User: The target is a transcriptional repressor from Actinomycetota.

Target sequence: MSRSNPRVLNTLERAGGFASAQEIYRLMQREGESIGLTTVYRSLQSLASEKIVDILRRDDGEAIFRLCGGAHHHHLVCKGCGDTVEIEGGEVEKWAKVIAEEYGFRDVGHTAEIFGLCEKC

Starting minibinder: GEEEEEEEELLEMVEEQFQKVKAKAEGEGFTLEDIAMMVLEKIFGLLTEEEMDKLEEPFEENEDMTEEEAIKIILSFILN

Here is the predicted structure of the unmutated complex.
């Protein structure tokens, strides 16, 4: 059985922030997807267990989900003019997770900044 | 005794939460299983895969489930 439904992840990406399983389900229904709420929920569980999705709770107890944003704010910065490009640190993030697991650490994060000279400099 | 009184209070809480969730979900085509899952999520937070399997089983076995039966399933889930 697939650990997650890729359509659920894609829908969460388009939501652009935190969303409950119910909100994701509604978005998928509007797009014509034939998926049940429990299937959406199980997909979000799987994504959370793999650390692809973060979980928070609203004040009323409802679970809300978002893409884990740990790597989304890496930058390539020009030392000459300050021009900045947002980059994804995908392989660095995978490596960091492997190292953390190997040494028994949890709730890990990292930062990565790359400095150089842009084309104009 | 105290155990029976606590179970009665829990049943009242579960029924209240069930009706609140059902009211918000009305018109959206959610099944009784969906409503039960939402109630349990509010109580326990994120349900595990094992918990989801336990929840799903009685609804698969009884397609003509009543609200009263669904509420008893939720209560049983909390007590076990």
């Amino acid at each position: 059985m697939s650990r997650s439904n890729p359509r659920v992840l894609n829908t969460l990406e388009r939501a652009g922030g935190f969303a409950s399983a119910q909100e994701i389900y509604r978005l998928m229904q509007r797009e014509g997807e034939s998926i049940g709420l429990t299937t959406v929920y199980r997909s979000l569980q799987s994504l959370a267990s793999e650390k692809i999705v973060d979980i928070l709770r609203r004040d009323d107890g409802e679970a809300i989900f978002r893409l884990c944003g740990g790597a989304h704010h890496h930058h390539l910065v020009c030392k000459g003019c300050g021009d900045t490009v947002e980059i994804e640190g995908g392989e660095v993030e995978k490596w960091a997770k492997v190292i953390a697991e190997e040494y028994g650490f949890r709730d890990v994060g990292h930062t990565a900044e790359i400095f150089g000279l842009c084309e104009k400099c | 005794g105290e155990e029976e009184e606590e179970e009665e209070e829990l049943l009242e809480m579960v029924e209240e939460q069930f009706q609140k969730v059902k009211a918000k979900a009305e018109g959206e085509g959610f099944t009784l299983e969906d409503i039960a899952m939402m109630v349990l999520e509010k109580i326990f937070g994120l349900l595990t895969e094992e918990e989801m399997d336990k929840l799903e089983e009685p609804f698969e076995e009884n397609e003509d489930m009543t609200e009263e039966e669904a509420i008893k399933i939720i209560l049983s889930f909390i007590l076990n």

Model: Every structure and every change in binding described here comes from computation, with nothing measured experimentally.

User: Binder K42 has a salt bridge to target D60 and a backbone hydrogen bond with target R57. What does K42R do?

Model: Computed binding goes up sharply, and this variant becomes the parent sequence. Arginine keeps both interactions, adds a salt bridge to target E62 and lies against target G61 and E62. Its broad charged group probably suits the paired acids better than lysine does.

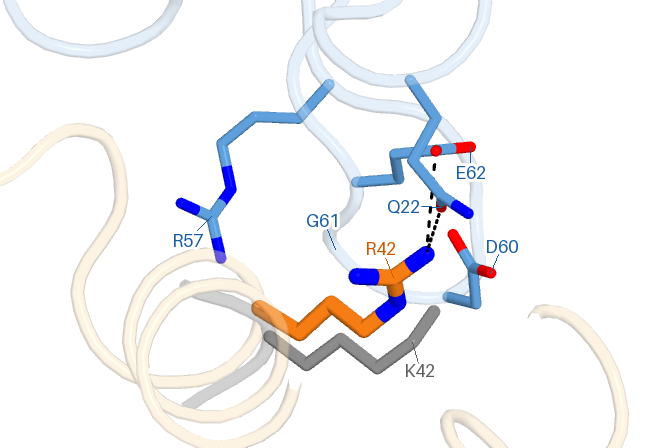
K42R with target Q22, R57, D60, G61 and E62, showing the old side chain in gray, the new in orange and target residues in blue. Each close-up shows one of several predicted models, with close polar atoms joined by dashes; the text counts only contacts that most of the models share.

User: What about F44Q, where the phenylalanine only grazes target R57?

Model: Predicted affinity is essentially unchanged, so the parent sequence stays. Glutamine also just brushes R57, suggesting that this position contributes little.

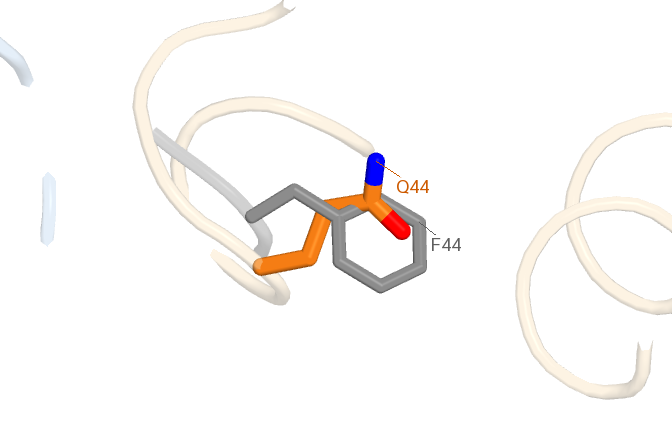
F44Q, with no target residue near enough to draw.

User: Binder E28 forms a salt bridge with target R26. How does E28Y fare?

Model: It is expected to reduce affinity greatly and is dropped. The binder can no longer be placed reliably on the target, possibly in part because the charge pair is gone.

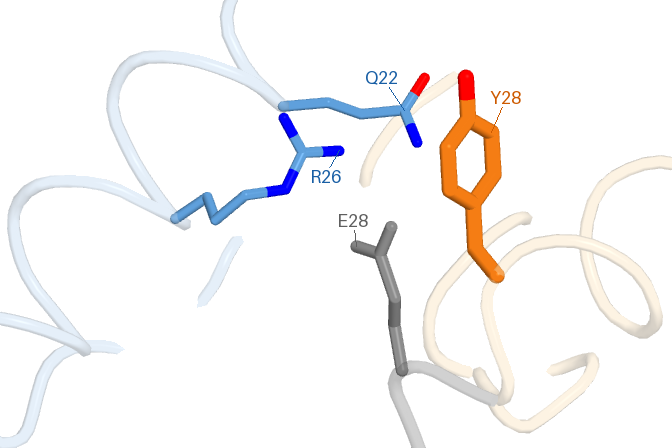
E28Y overlaid on the parent's pose, with target Q22 and R26.

User: Binder E41 contacts target Y41, R57, E62 and A63, with hydrogen bonds to all but E62. What follows from E41Q?

Model: Computed binding goes down, and glutamate stays. Glutamine retains only the packing against target Y41. Since the two side chains are similar in size, the carboxylate probably holds this network together.

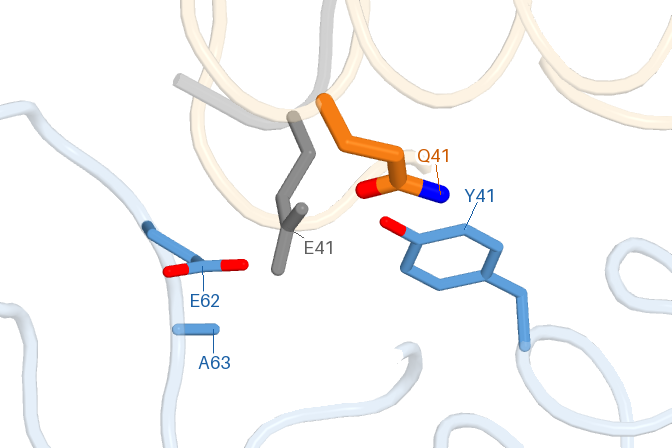
E41Q with target Y41, E62 and A63.

User: Suppose E33M, M37L and T48S come together. Binder M37 rests on target T38 and Y41, while binder E33 and T48 skim target T38 and Q45, respectively.

Model: Computed binding holds about level, and the edits are not kept. Binder M33 and L37 repeat the old contacts, and S48 has no lasting partner. Binder E56 gains a hydrogen bond to target T38, perhaps offset by binder E41 lying near the like charge of target E62.

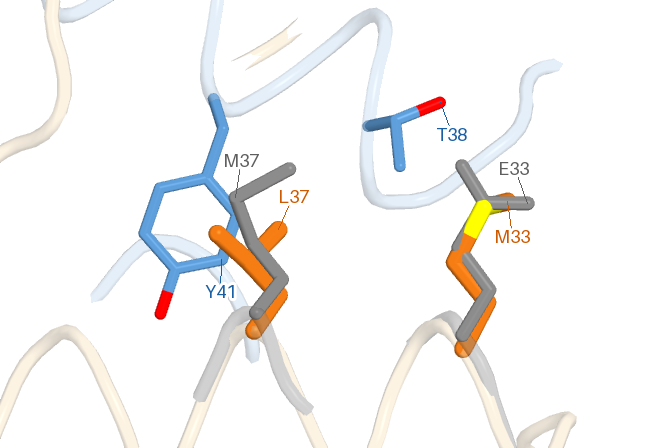
M37L and E33M with target T38 and Y41.

User: What if E28F replaces the glutamate paired with target R26?

Model: This is expected to reduce affinity, so the parent sequence stands. The ring lies against R26, but binder E41 loses its hydrogen bond to the backbone of target A63. Neither aromatic residue seems to make up for the salt bridge.

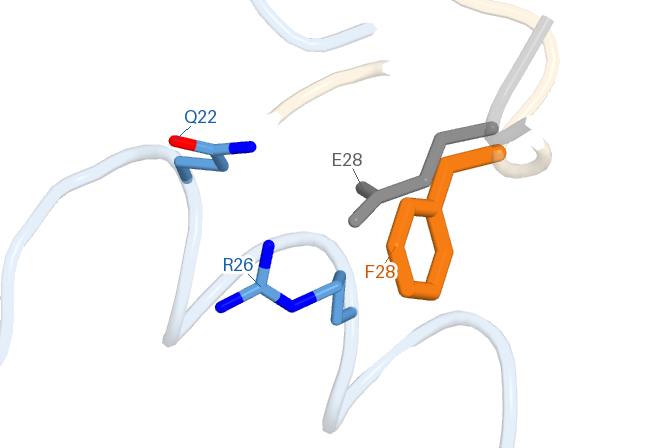
E28F with target Q22 and R26.

User: How about F30Y, E41D and E49A? Binder F30 sits on target Y25 and L37, binder E41 has its network around target Y41, and binder E49 pairs with target R3.

Model: Together they are expected to enhance affinity, and all three enter the parent sequence. Binder Y30 keeps the ring's contacts, and D41 gains a salt bridge to target R57. Binder A49 gives up the pairing with target R3, and binder R42 loses its backbone hydrogen bond with R57. The new salt bridge may outweigh these losses, but no edit can be credited alone.

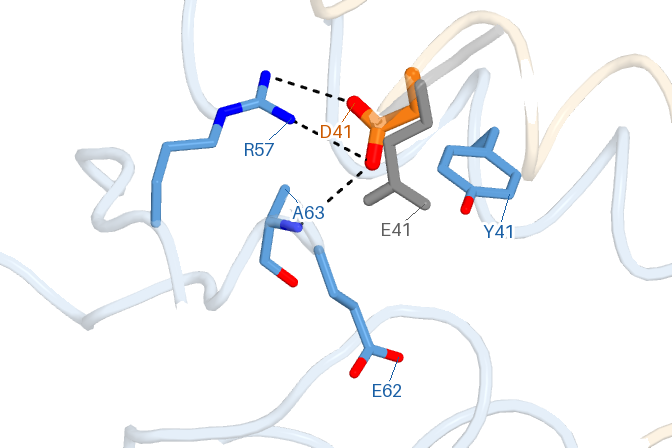
E41D with target Y41, R57, E62 and A63.

User: Binder A25 has no consistent contact with the target. What happens with A25T?

Model: Computed binding goes up, and the edit is carried forward. Threonine only brushes target Q22, but binder Y30 now packs against Q22 and hydrogen-bonds to it. The benefit may be indirect, through the positioning of that tyrosine.

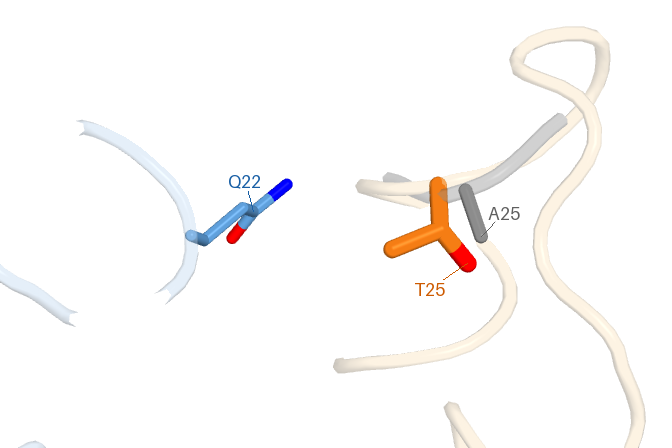
A25T with target Q22.

User: Consider D41L, L46V and E56M. Binder D41 bonds with target Y41, R57 and A63; binder L46 lies on target Y41, Q45 and F65; and binder E56 pairs with target R42.

Model: Computed binding falls steeply, and the variant is discarded. No dependable bound arrangement emerges. Removing two acids that face arginines is a plausible cause, though the shorter valine could also matter.

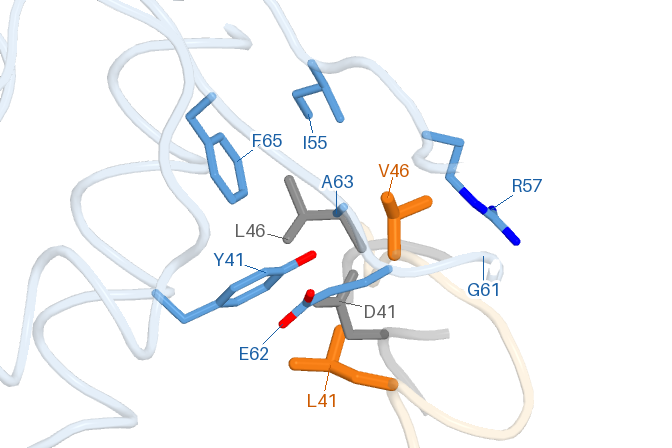
D41L and L46V with target Y41, I55, R57, G61, E62, A63 and F65.

User: Binder K24 makes a salt bridge with target D60. Does K24R change anything?

Model: Expected affinity is about the same, so lysine stays. Arginine makes the same bridge, suggesting that either positive side chain serves.

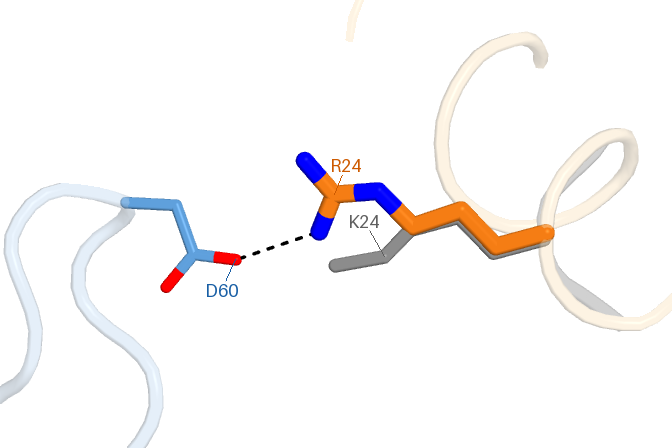
K24R with target D60.

User: And K24E, D34E and A49R together? Binder K24 pairs with target D60, binder D34 rests on target L37, and binder A49 grazes target R42 and Q45.

Model: They are expected to reduce affinity severely and are left behind. The predictions settle on no trustworthy pose. Repulsion could contribute, since an acid would face target D60 and an arginine would approach target R42, but the effects cannot be separated.

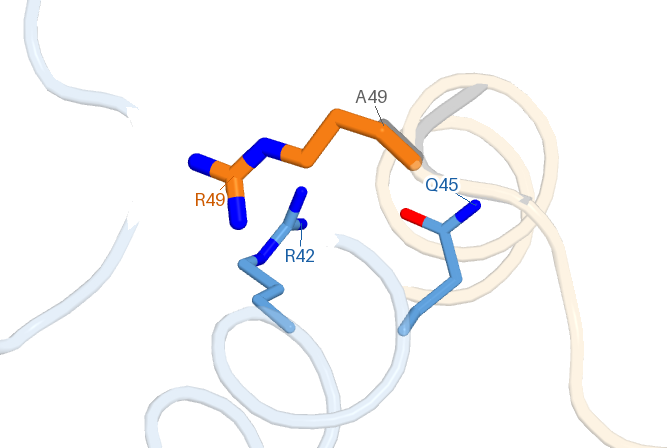
A49R overlaid on the parent's pose, with target R42 and Q45.

User: Binder R42 lies along target D60, G61 and E62, bridging both acids. What does R42S give?

Model: There is a large drop in computed binding, so arginine is retained. The binder's placement becomes uncertain, probably because serine has neither the reach nor the charge to hold that acidic patch.

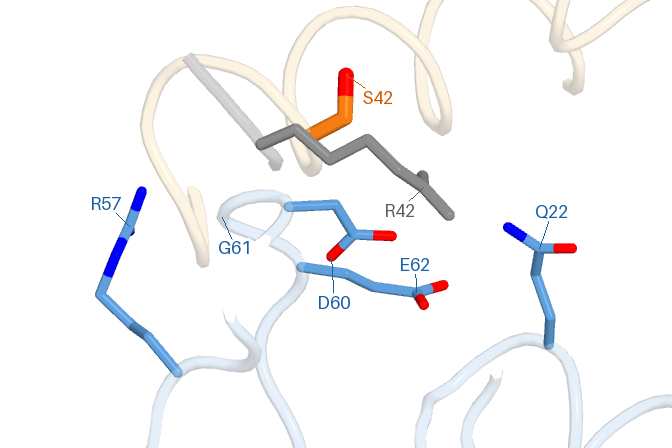
R42S with target Q22, R57, D60, G61 and E62.

User: Binder T25 lightly touches target Q22. How does T25I compare?

Model: It is expected to reduce affinity and is not adopted. Isoleucine touches Q22 just as lightly, while contacts shift elsewhere: binder K24 gains a salt bridge to target E62 but nears the positive target R58, and binder D41 loses its hydrogen bond to target A63. The extra bulk may nudge the binder out of position.

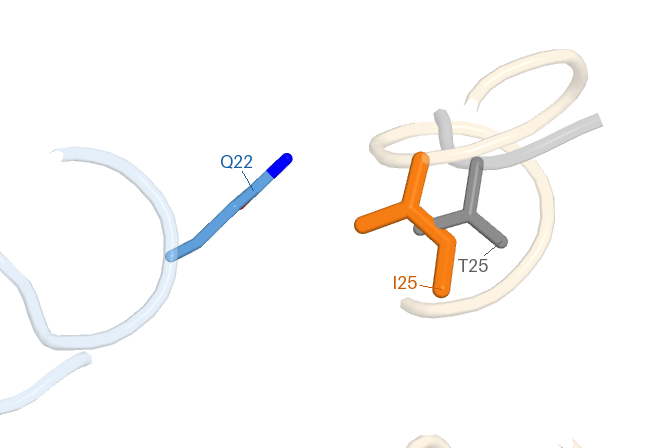
T25I with target Q22.

User: What about M38T, R42E and M52P? Binder M38 contacts target Q22, L37 and Y41; binder R42 bridges target D60 and E62; and binder M52 meets target Y41, R42 and Q45.

Model: Computed binding goes far down, leaving the parent sequence in place. No reliable complex is predicted. Glutamate would likely repel the target's acids, proline could disrupt the binder's third helix, and threonine offers less packing surface, but their shares are unknown.

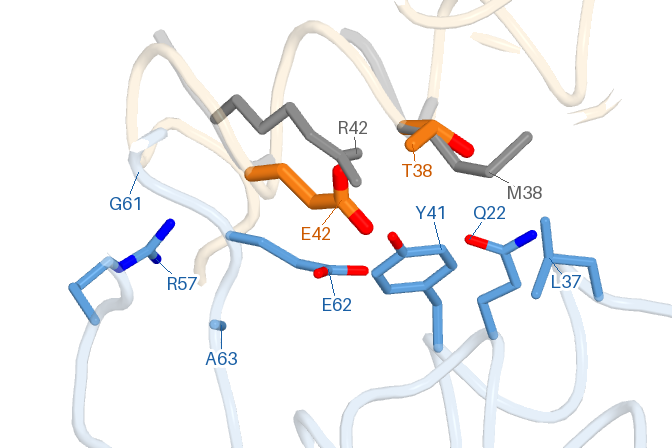
R42E and M38T overlaid on the parent's pose, with target Q22, L37, Y41, R57, G61, E62 and A63.

User: How do E33M, M37L and T48S fare in the current parent sequence? Binder E33 now rests on target T38, binder M37 on target T38 and Y41, and binder T48 skims target Q45.

Model: Here they are expected to enhance affinity, and all are kept. The new residues have the same partners as the old. Binder M52 shifts from target Y41 and Q45 onto T38, and binder E56 gains a hydrogen bond to T38. That bond also appears when these edits are neutral, so the contacts do not fully explain the gain, which seems to depend on the intervening edits.

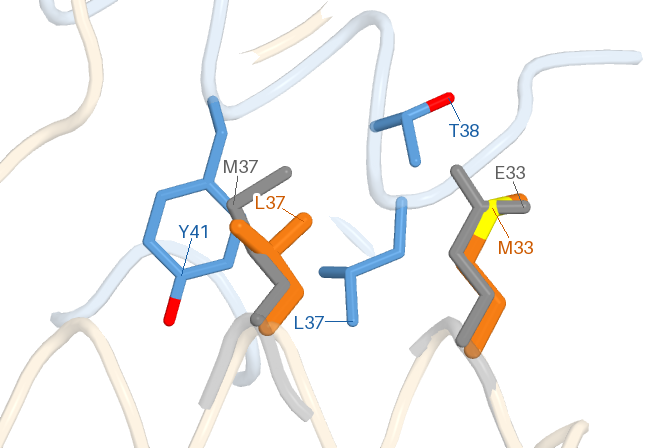
M37L and E33M with target L37, T38 and Y41.

User: Take G45D, L46I and E56N. Binder G45 grazes target R57; binder L46 lies on target Y41, Q45 and F65; and binder E56 bonds with target T38 and R42.

Model: Computed binding goes down, so none is carried forward. Binder D45 gains a salt bridge to target R57 and I46 adds contact with target A63, but N56 has no stable partner, and binder M33 and M52 leave target T38. The losses around T38 and target R42 probably outweigh the gains.

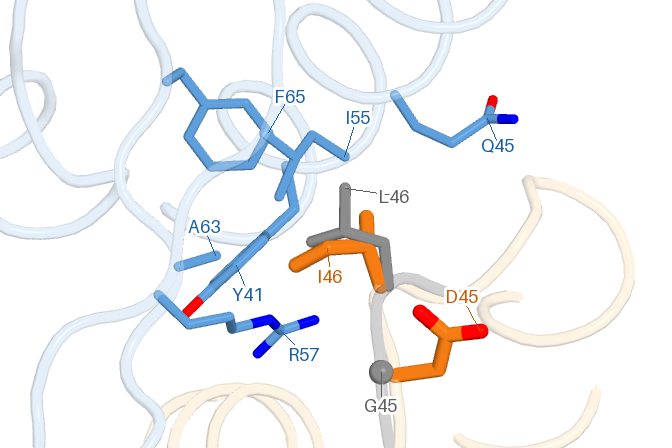
L46I and G45D with target Y41, Q45, I55, R57, A63 and F65.

User: Binder L47 makes only glancing contact with target Q45. What does L47E do?

Model: It is expected to reduce affinity greatly, and leucine stays. Glutamate makes the same faint contact, but neighboring binder L46 loses its packing against target Y41 and Q45. L47 may help shape the loop that presents L46.

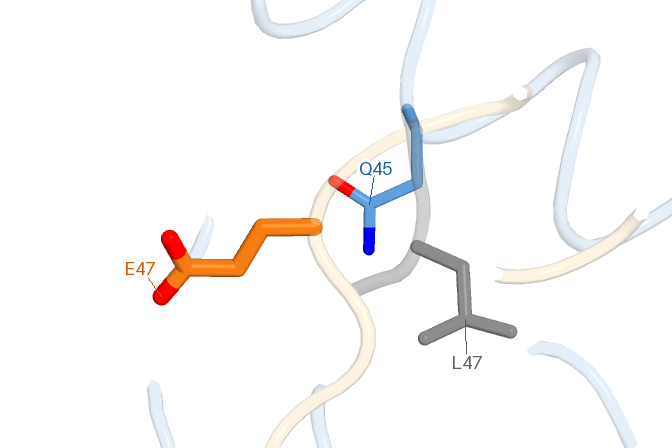
L47E with target Q45.

User: Which design comes out best overall?

Model: The one carrying A25T, F30Y, E33M, M37L, E41D, K42R, T48S and E49A. Its computed binding is far above that of the start, and its interface is predicted with confidence.

Final sequence: GEEEEEEEELLEMVEEQFQKVKAKTEGEGYTLMDIALMVLDRIFGLLSAEEMDKLEEPFEENEDMTEEEAIKIILSFILN

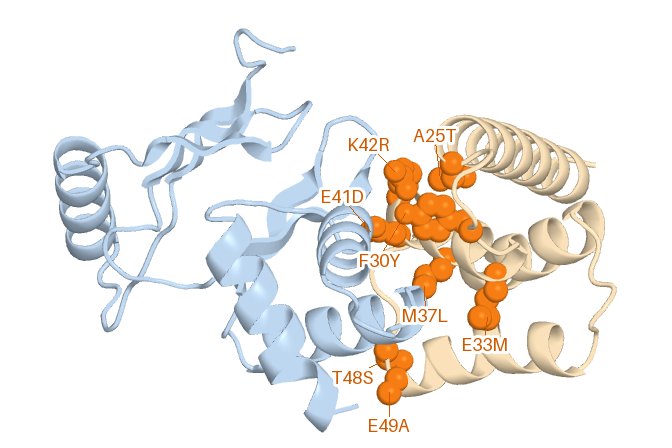
The final complex, with the target pale blue, the binder pale orange and side chains that differ from the start as orange spheres.

User: What does this target want from a binder?

Model: The predictions favor complementary charges around a packed center. Binder position 42 is best served by arginine, reaching target D60 and E62. Position 41 favors an acid, with aspartate engaging target Y41, R57 and the backbone of A63. Lysine or arginine at binder position 24 pairs with target D60, while binder D53 and E56 meet target R42.

In the center, hydrophobic binder residues M33, L37, M38, L46 and M52 cover target L37, T38, Y41 and F65, although their individual contributions are not isolated. Binder Y30 adds packing and a hydrogen bond to target Q22, apparently helped by threonine at position 25.

The predictions argue against serine at binder position 42, glutamine at 41, isoleucine at 25 and glutamate at 47, and against combinations that remove or reverse paired charges. They also disfavor phenylalanine or tyrosine in place of binder E28, even though its salt bridge is not among the final contacts.